Interviewer: How does a binder cover exposed hydrophobic side chains and bare backbone while also satisfying the charges around them? That is the problem at this site on thioredoxin, approached here with a helical minibinder of 75 residues.

The target sequence is MRELTLYNEDNFREIERHEGVAVVRFSAPWCPPCQMSEDIFNHFAEQIESDIKVGKVNVDLAPVLTTKYEIWGMPSVLMFKDGQLVQRIPGVKSAGFYQQALLELKKGQ

The starting binder is SLRARIRRHLAPVVRRVLGFRTREMVRFLEEAGGRASDEEIDRRYAEVTARARELARELLPEARRDLEREVAAAQ

The predicted pose of the binder on its target:
């Protein structure tokens, strides 16, 4: 099982300065849709290339990031290319949905 | 630290806004009893998220002003 980095305001610059693709899930432990979909995201994360950064944010512990990226629905998955937010995926989605979104991001260079 | 003060002032707003949104989605799903289509779920998700965004827009300026007053008073 792949452990996902927990990001907050102290280390999120690793995402914002990453040259390449990064995928970050915003959630909270008290959020039922987040609880129900966590395994789906973890499964997707285990299948992607090792040079892609993958992590998670607990919105209770990172309110500045949550506000900055306007996370007003949970769960939300954000995809970054070279430090720039390029895809916002709100709600519960399948692993295949995330895989397709990642492929489209790579093509749309 | 300033970062800790910013977190402390923003956390209650984030929790309140996202708590409201989560409760609204749970209520919808319970009322639907498992019968809502993916499109209906997505539509309600967008609607409730828009209401949450409006609430954040109302609450964030006050939290930022409170932070600014706290920082000024500490100087």

Designer: Every structure here is a model, and every effect on binding is computed from those models rather than measured. Each candidate is compared with the current lead, initially the starting binder.

Interviewer: What does R5A, in the binder's first helix, do?

Designer: Computed binding goes down. Binder R5 has no lasting contact with the target, and the mutant cannot be placed reliably, so the contacts don't explain the loss.

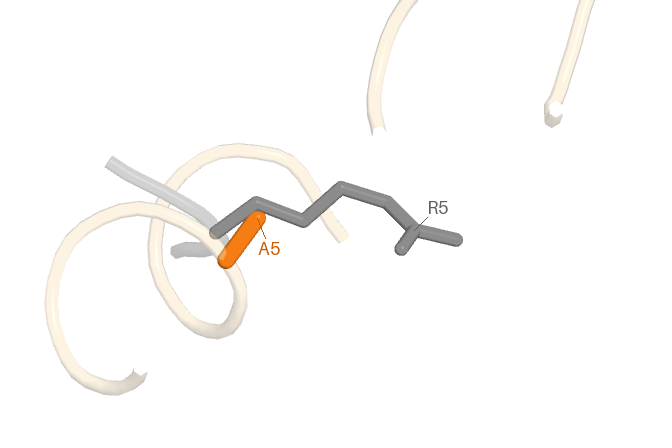
Binder mutation R5A, with the old side chain gray and the new one orange; target residues, blue in close-ups, are too distant to appear here. Throughout, dashed lines are the polar contacts of just the one model drawn; the text goes by what most predictions agree on, which may be fewer bonds.

Interviewer: And L18M, further along that helix?

Designer: Predicted affinity is about unchanged, so leucine stays. The flexible methionine still meets target W30, W72 and M74, but not V59. Elsewhere, binder Y45 gains target G73, while binder R15 and T22 lose target D60 and W30, respectively.

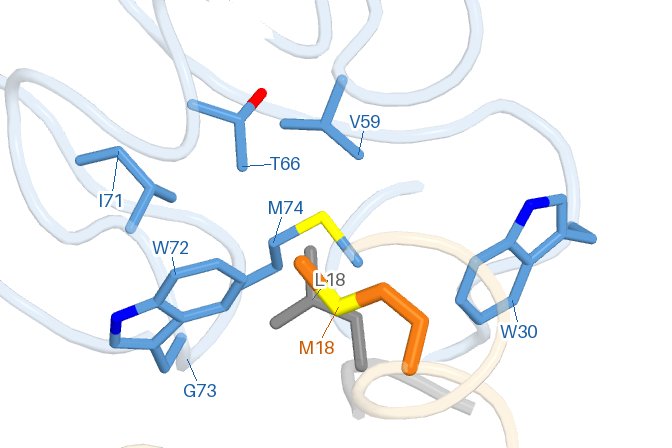
L18M among target W30, V59, W72 and M74.

Interviewer: What about R15Y?

Designer: Predicted affinity decreases sharply. Binder R15 forms a salt bridge with target D60, which neutral tyrosine cannot replace. The lost charge may be responsible, though the mutant's position on the target is uncertain.

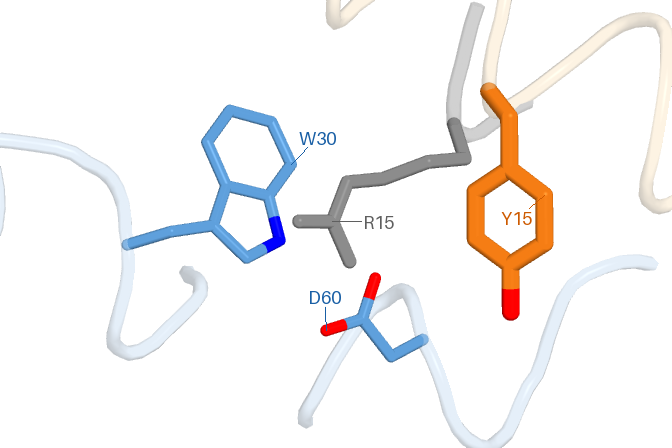
R15Y beside target W30 and D60.

Interviewer: How does L18F/G33P fare?

Designer: Computed binding goes up, and this becomes the current lead. Binder F18 touches target W30, V59, W72 and M74, as leucine does, while binder position 33, in a loop, makes no persistent contact either way. Binder R15, R21 and T22 actually lose contacts. The gain has no evident explanation, and neither mutation can take the credit alone.

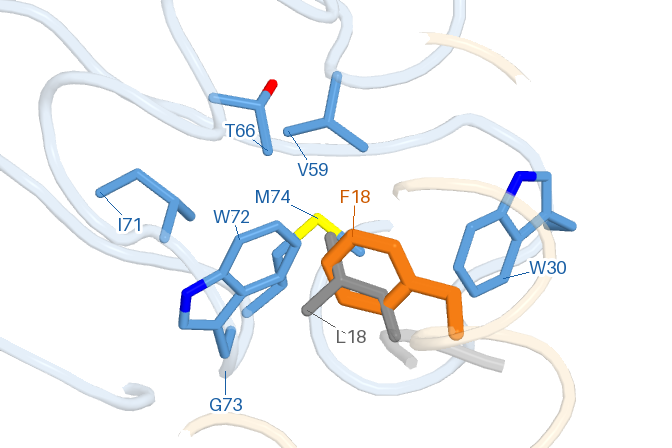
L18F among target W30, V59, W72 and M74.

Interviewer: What happens with R21F, also in the first helix?

Designer: There is a large increase in predicted affinity, and the mutation is kept. The arginine's hydrogen bond to the backbone of target W72 gives way to a ring lying against target G73 and M74. Glycine leaves the backbone exposed, which plausibly suits a flat side chain. Binder F18 also reaches target T66 and I71.

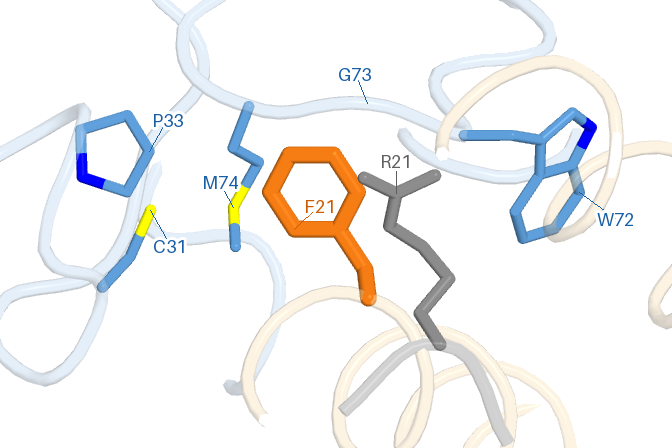
R21F near target W72, G73 and M74.

Interviewer: And A11R/F21Y?

Designer: Computed binding goes down a long way. Both positions keep their packing and add hydrogen bonds to the target backbone, binder R11 at D60 and binder Y21 at M74. However, binder F18 loses target T66 and I71, and binder T22 loses target W30. The new bonds may not repay that loss and the cost of stripping water from polar groups, but either mutation could be responsible.

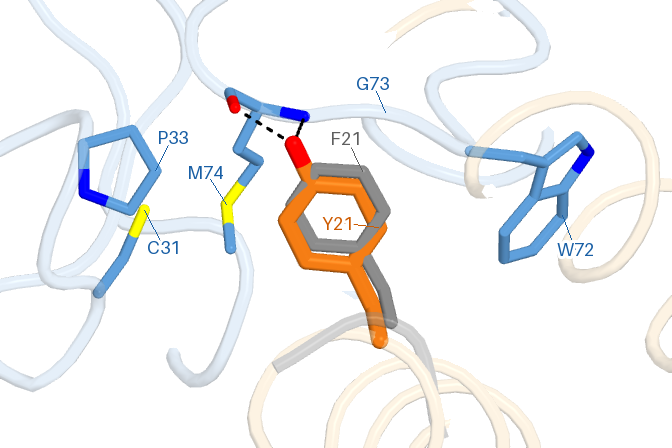
F21Y near target W72, G73 and M74.

Interviewer: What does the reversion F18L do?

Designer: Predicted affinity increases, so the current lead now carries just R21F/G33P. Leucine holds on to target V59, W72 and M74, giving up T66, I71 and G73, while binder T49 gains target W72. With a ring at binder position 21, the smaller residue may fit more comfortably.

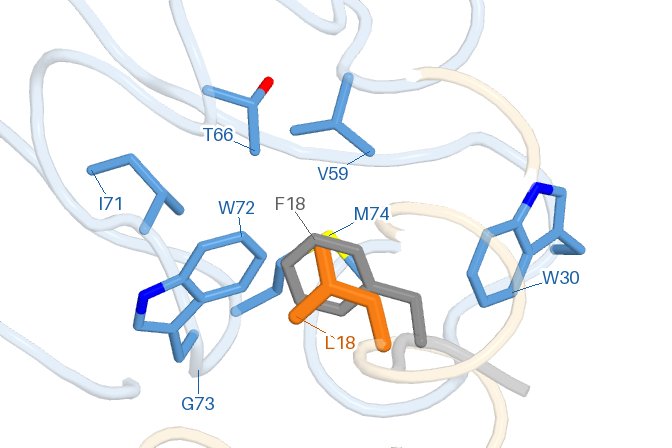
F18L among target V59, T66, I71, W72 and M74.

Interviewer: What about A52G, in the second helix?

Designer: Computed binding holds roughly level, and alanine stays. Its methyl group rests on target W72, which glycine only grazes, so that contact seems to contribute little.

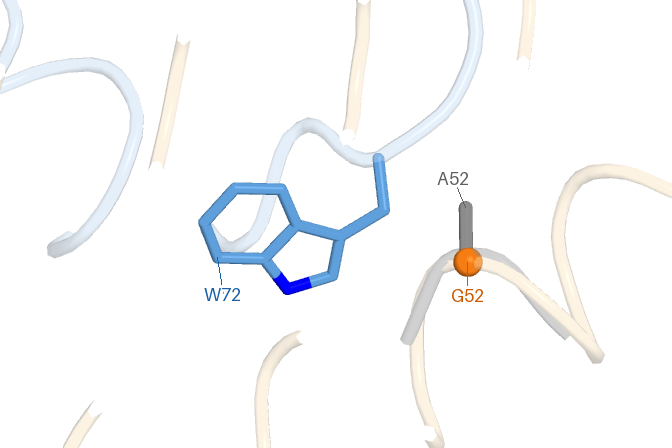
A52G beside target W72.

Interviewer: And V14Q/T49Q, with a mutation in each helix?

Designer: This candidate shows a steep decrease in predicted affinity. Binder Q14 keeps the valine's contacts with target P63 and T66 but loses W72, which binder position 49 touches before and after. Long polar amides probably suit this largely hydrophobic patch poorly, though their effects aren't separated.

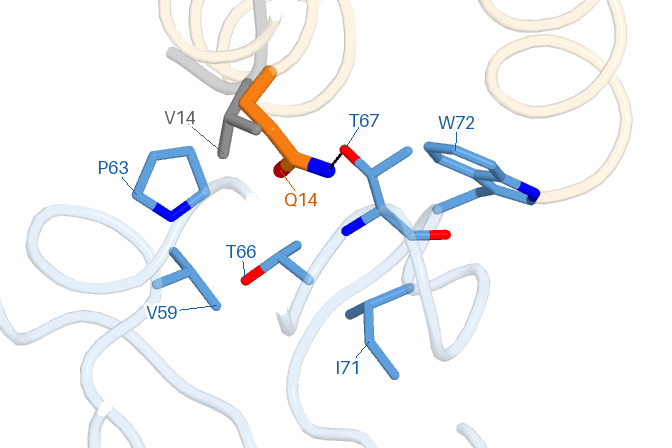
V14Q near target P63, T66 and W72.

Interviewer: How does A52D compare?

Designer: Computed binding goes down heavily. Aspartate lies against target W72 just as alanine does. Since glycine is tolerated here, the likely problem is a negative charge partly shielded from water by the indole ring.

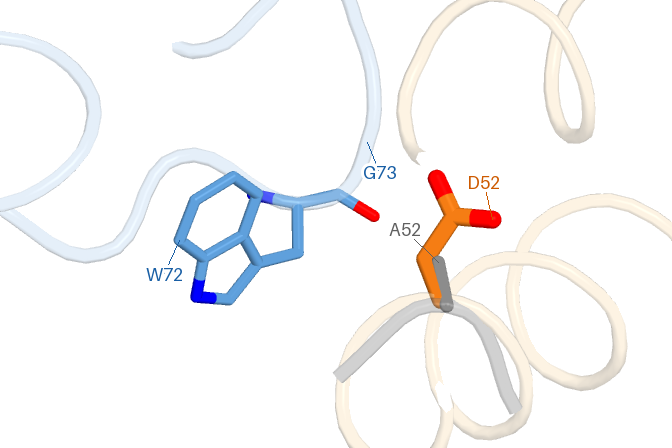
A52D beside target W72 and G73.

Interviewer: What comes of F21H/Y45F?

Designer: Predicted affinity increases, and both mutations join the current lead. At binder position 21, contact shifts from target G73 and M74 to W72 and G73. Binder F45, in the second helix, still covers target G73, M74, P90 and G91, but lacks tyrosine's hydrogen bonds to the target backbone. Those bonds appear dispensable in this pairing, although neither mutation is isolated. Binder L18 also gains target G73, and binder T22 gains target C31.

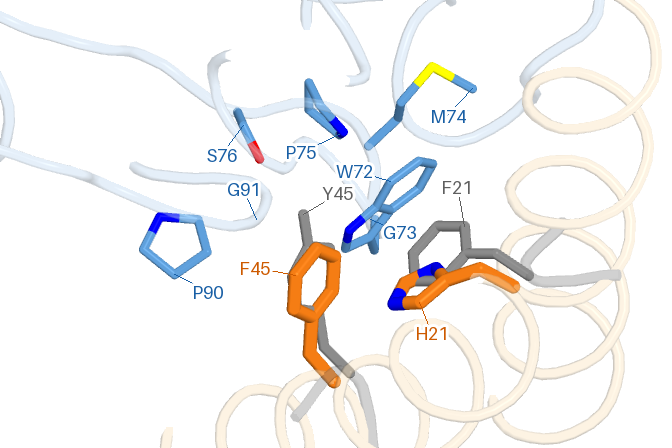
F21H/Y45F around target W72, G73, M74, P90 and G91.

Interviewer: And R7E/L60F?

Designer: Computed binding goes down. Binder R7, early in the first helix, forms salt bridges with target E9 and D10, whereas glutamate puts a like charge near E9. Binder F60, in the second helix, keeps target T67 and adds W72. Repulsion is the natural suspect, but the phenylalanine may contribute.

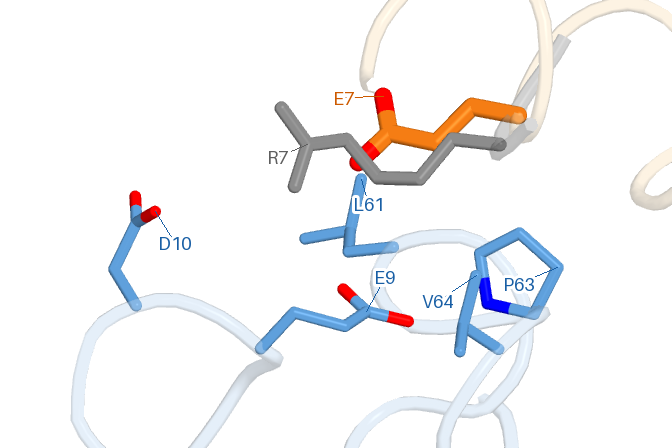
R7E near target E9, D10 and P63.

Interviewer: What does H21Q/F45H give?

Designer: Predicted affinity hardly moves, and the current lead stands. Binder Q21 keeps target G73, trading contact with W72 for a hydrogen bond to the M74 backbone. Binder H45 retains target G73, P90 and G91 but loses M74, which binder T22 picks up. Together, these positions seem to tolerate some polarity.

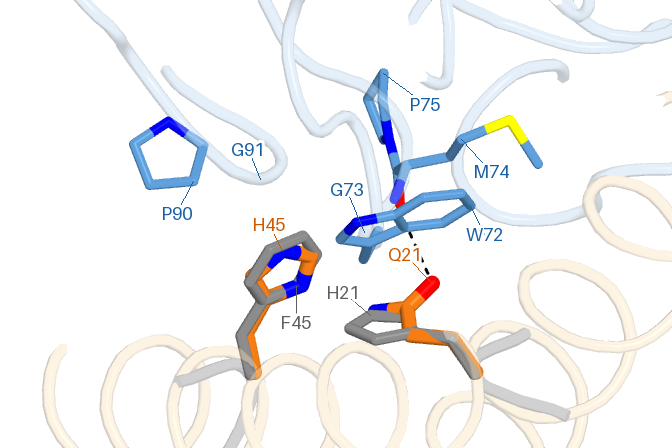
H21Q/F45H around target G73, M74, P90 and G91.

Interviewer: And D42E, in the second helix?

Designer: Computed binding is much the same, so aspartate stays. Either acid forms a salt bridge with target K93, whose flexible side chain presumably absorbs the difference in length.

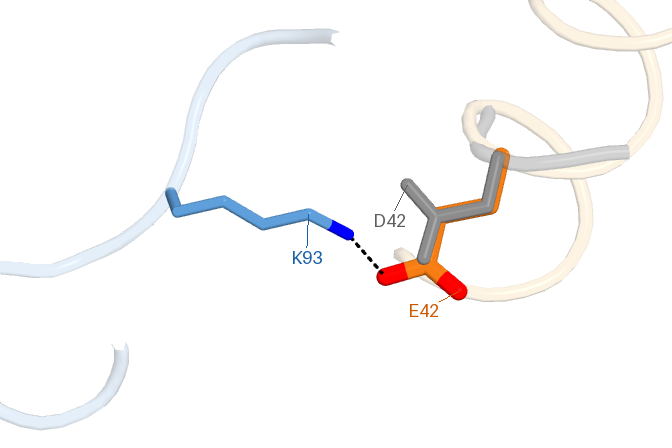
D42E beside target K93.

Interviewer: What happens with V14W?

Designer: Predicted affinity decreases greatly. Valine nestles against target V59, P63 and T66. Tryptophan loses V59 but reaches target W72 and T67, hydrogen bonding to the latter. Meanwhile, binder V17 and A52 lose target W72, and binder F45 loses target M74, suggesting that the bulky ring disturbs the seating of both helices.

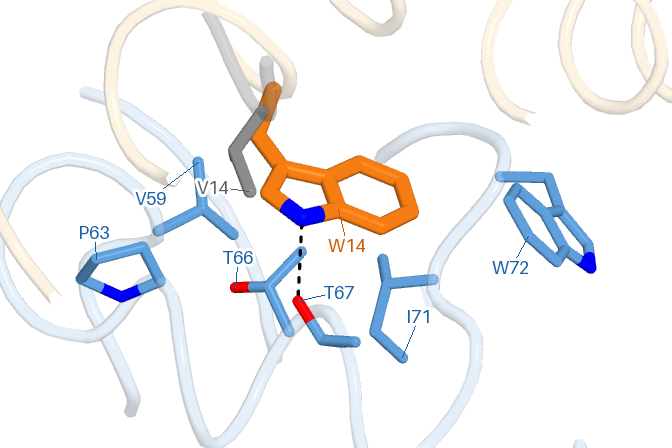
V14W among target V59, P63, T66, T67 and W72.

Interviewer: How about L10W/V14Y?

Designer: Down goes computed binding, by a wide margin. Binder position 10 trades target V64 for P63 and T67, with a hydrogen bond to T67. Binder Y14 leaves target V59 and P63 for T67 and W72, while binder V17 loses W72 and binder L60 loses T67. Crowding is again plausible, though neither mutation can be blamed alone.

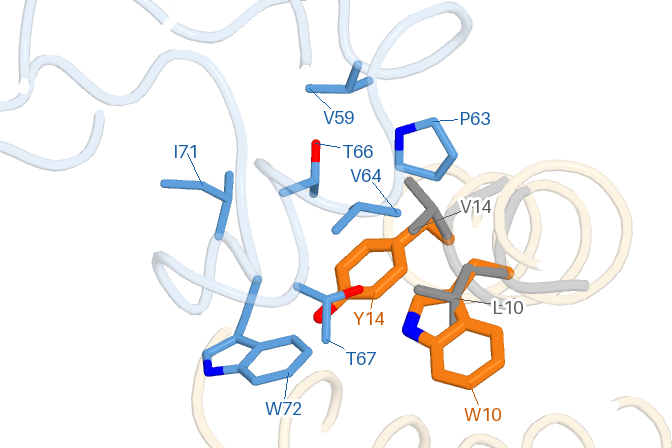
L10W/V14Y near target V59, P63, V64, T67 and W72.

Interviewer: Which design comes out best overall?

Designer: The one carrying R21H/G33P/Y45F, whose predicted affinity is far above the starting binder's and whose interface is modelled with confidence.

Its sequence is SLRARIRRHLAPVVRRVLGFHTREMVRFLEEAPGRASDEEIDRRFAEVTARARELARELLPEARRDLEREVAAAQ

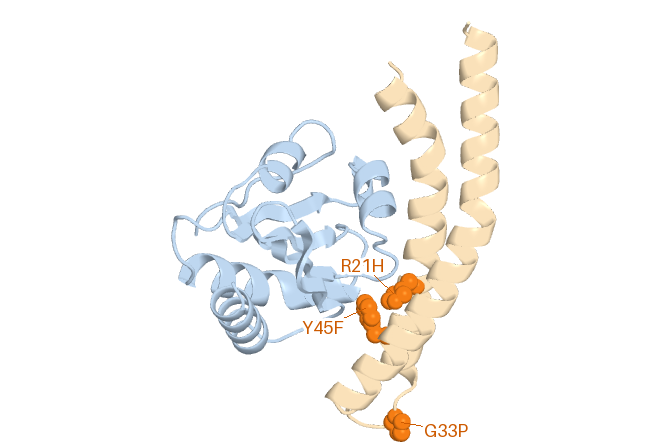
The final complex, with the target pale blue, the binder pale orange and the side chains changed by R21H/G33P/Y45F as orange spheres.

Interviewer: So what does this target want from a binder?

Designer: The predictions favor compact hydrophobic side chains at the centre, with binder V14 against target V59, P63 and T66, and binder L18 against target V59, W72, G73 and M74. Position 18 accepts other hydrophobic shapes, whereas every candidate with a polar or aromatic replacement at 14 fares much worse. Binder V17, T49, A52, R53 and A56 surround target W72, with a small, uncharged residue favored at 52.

Along the target backbone around G73 and G91, the models favor neutral rings at binder positions 21 and 45, though glutamine at 21 is tolerated alongside histidine at 45. At the rim, they favor complementary charges: binder R7 with target E9 and D10, binder R15 with target D60, and either acid at binder position 42 with target K93.

They argue against bulk at binder position 14, an acid against target W72 or E9, and sacrificing existing packing for extra hydrogen bonds.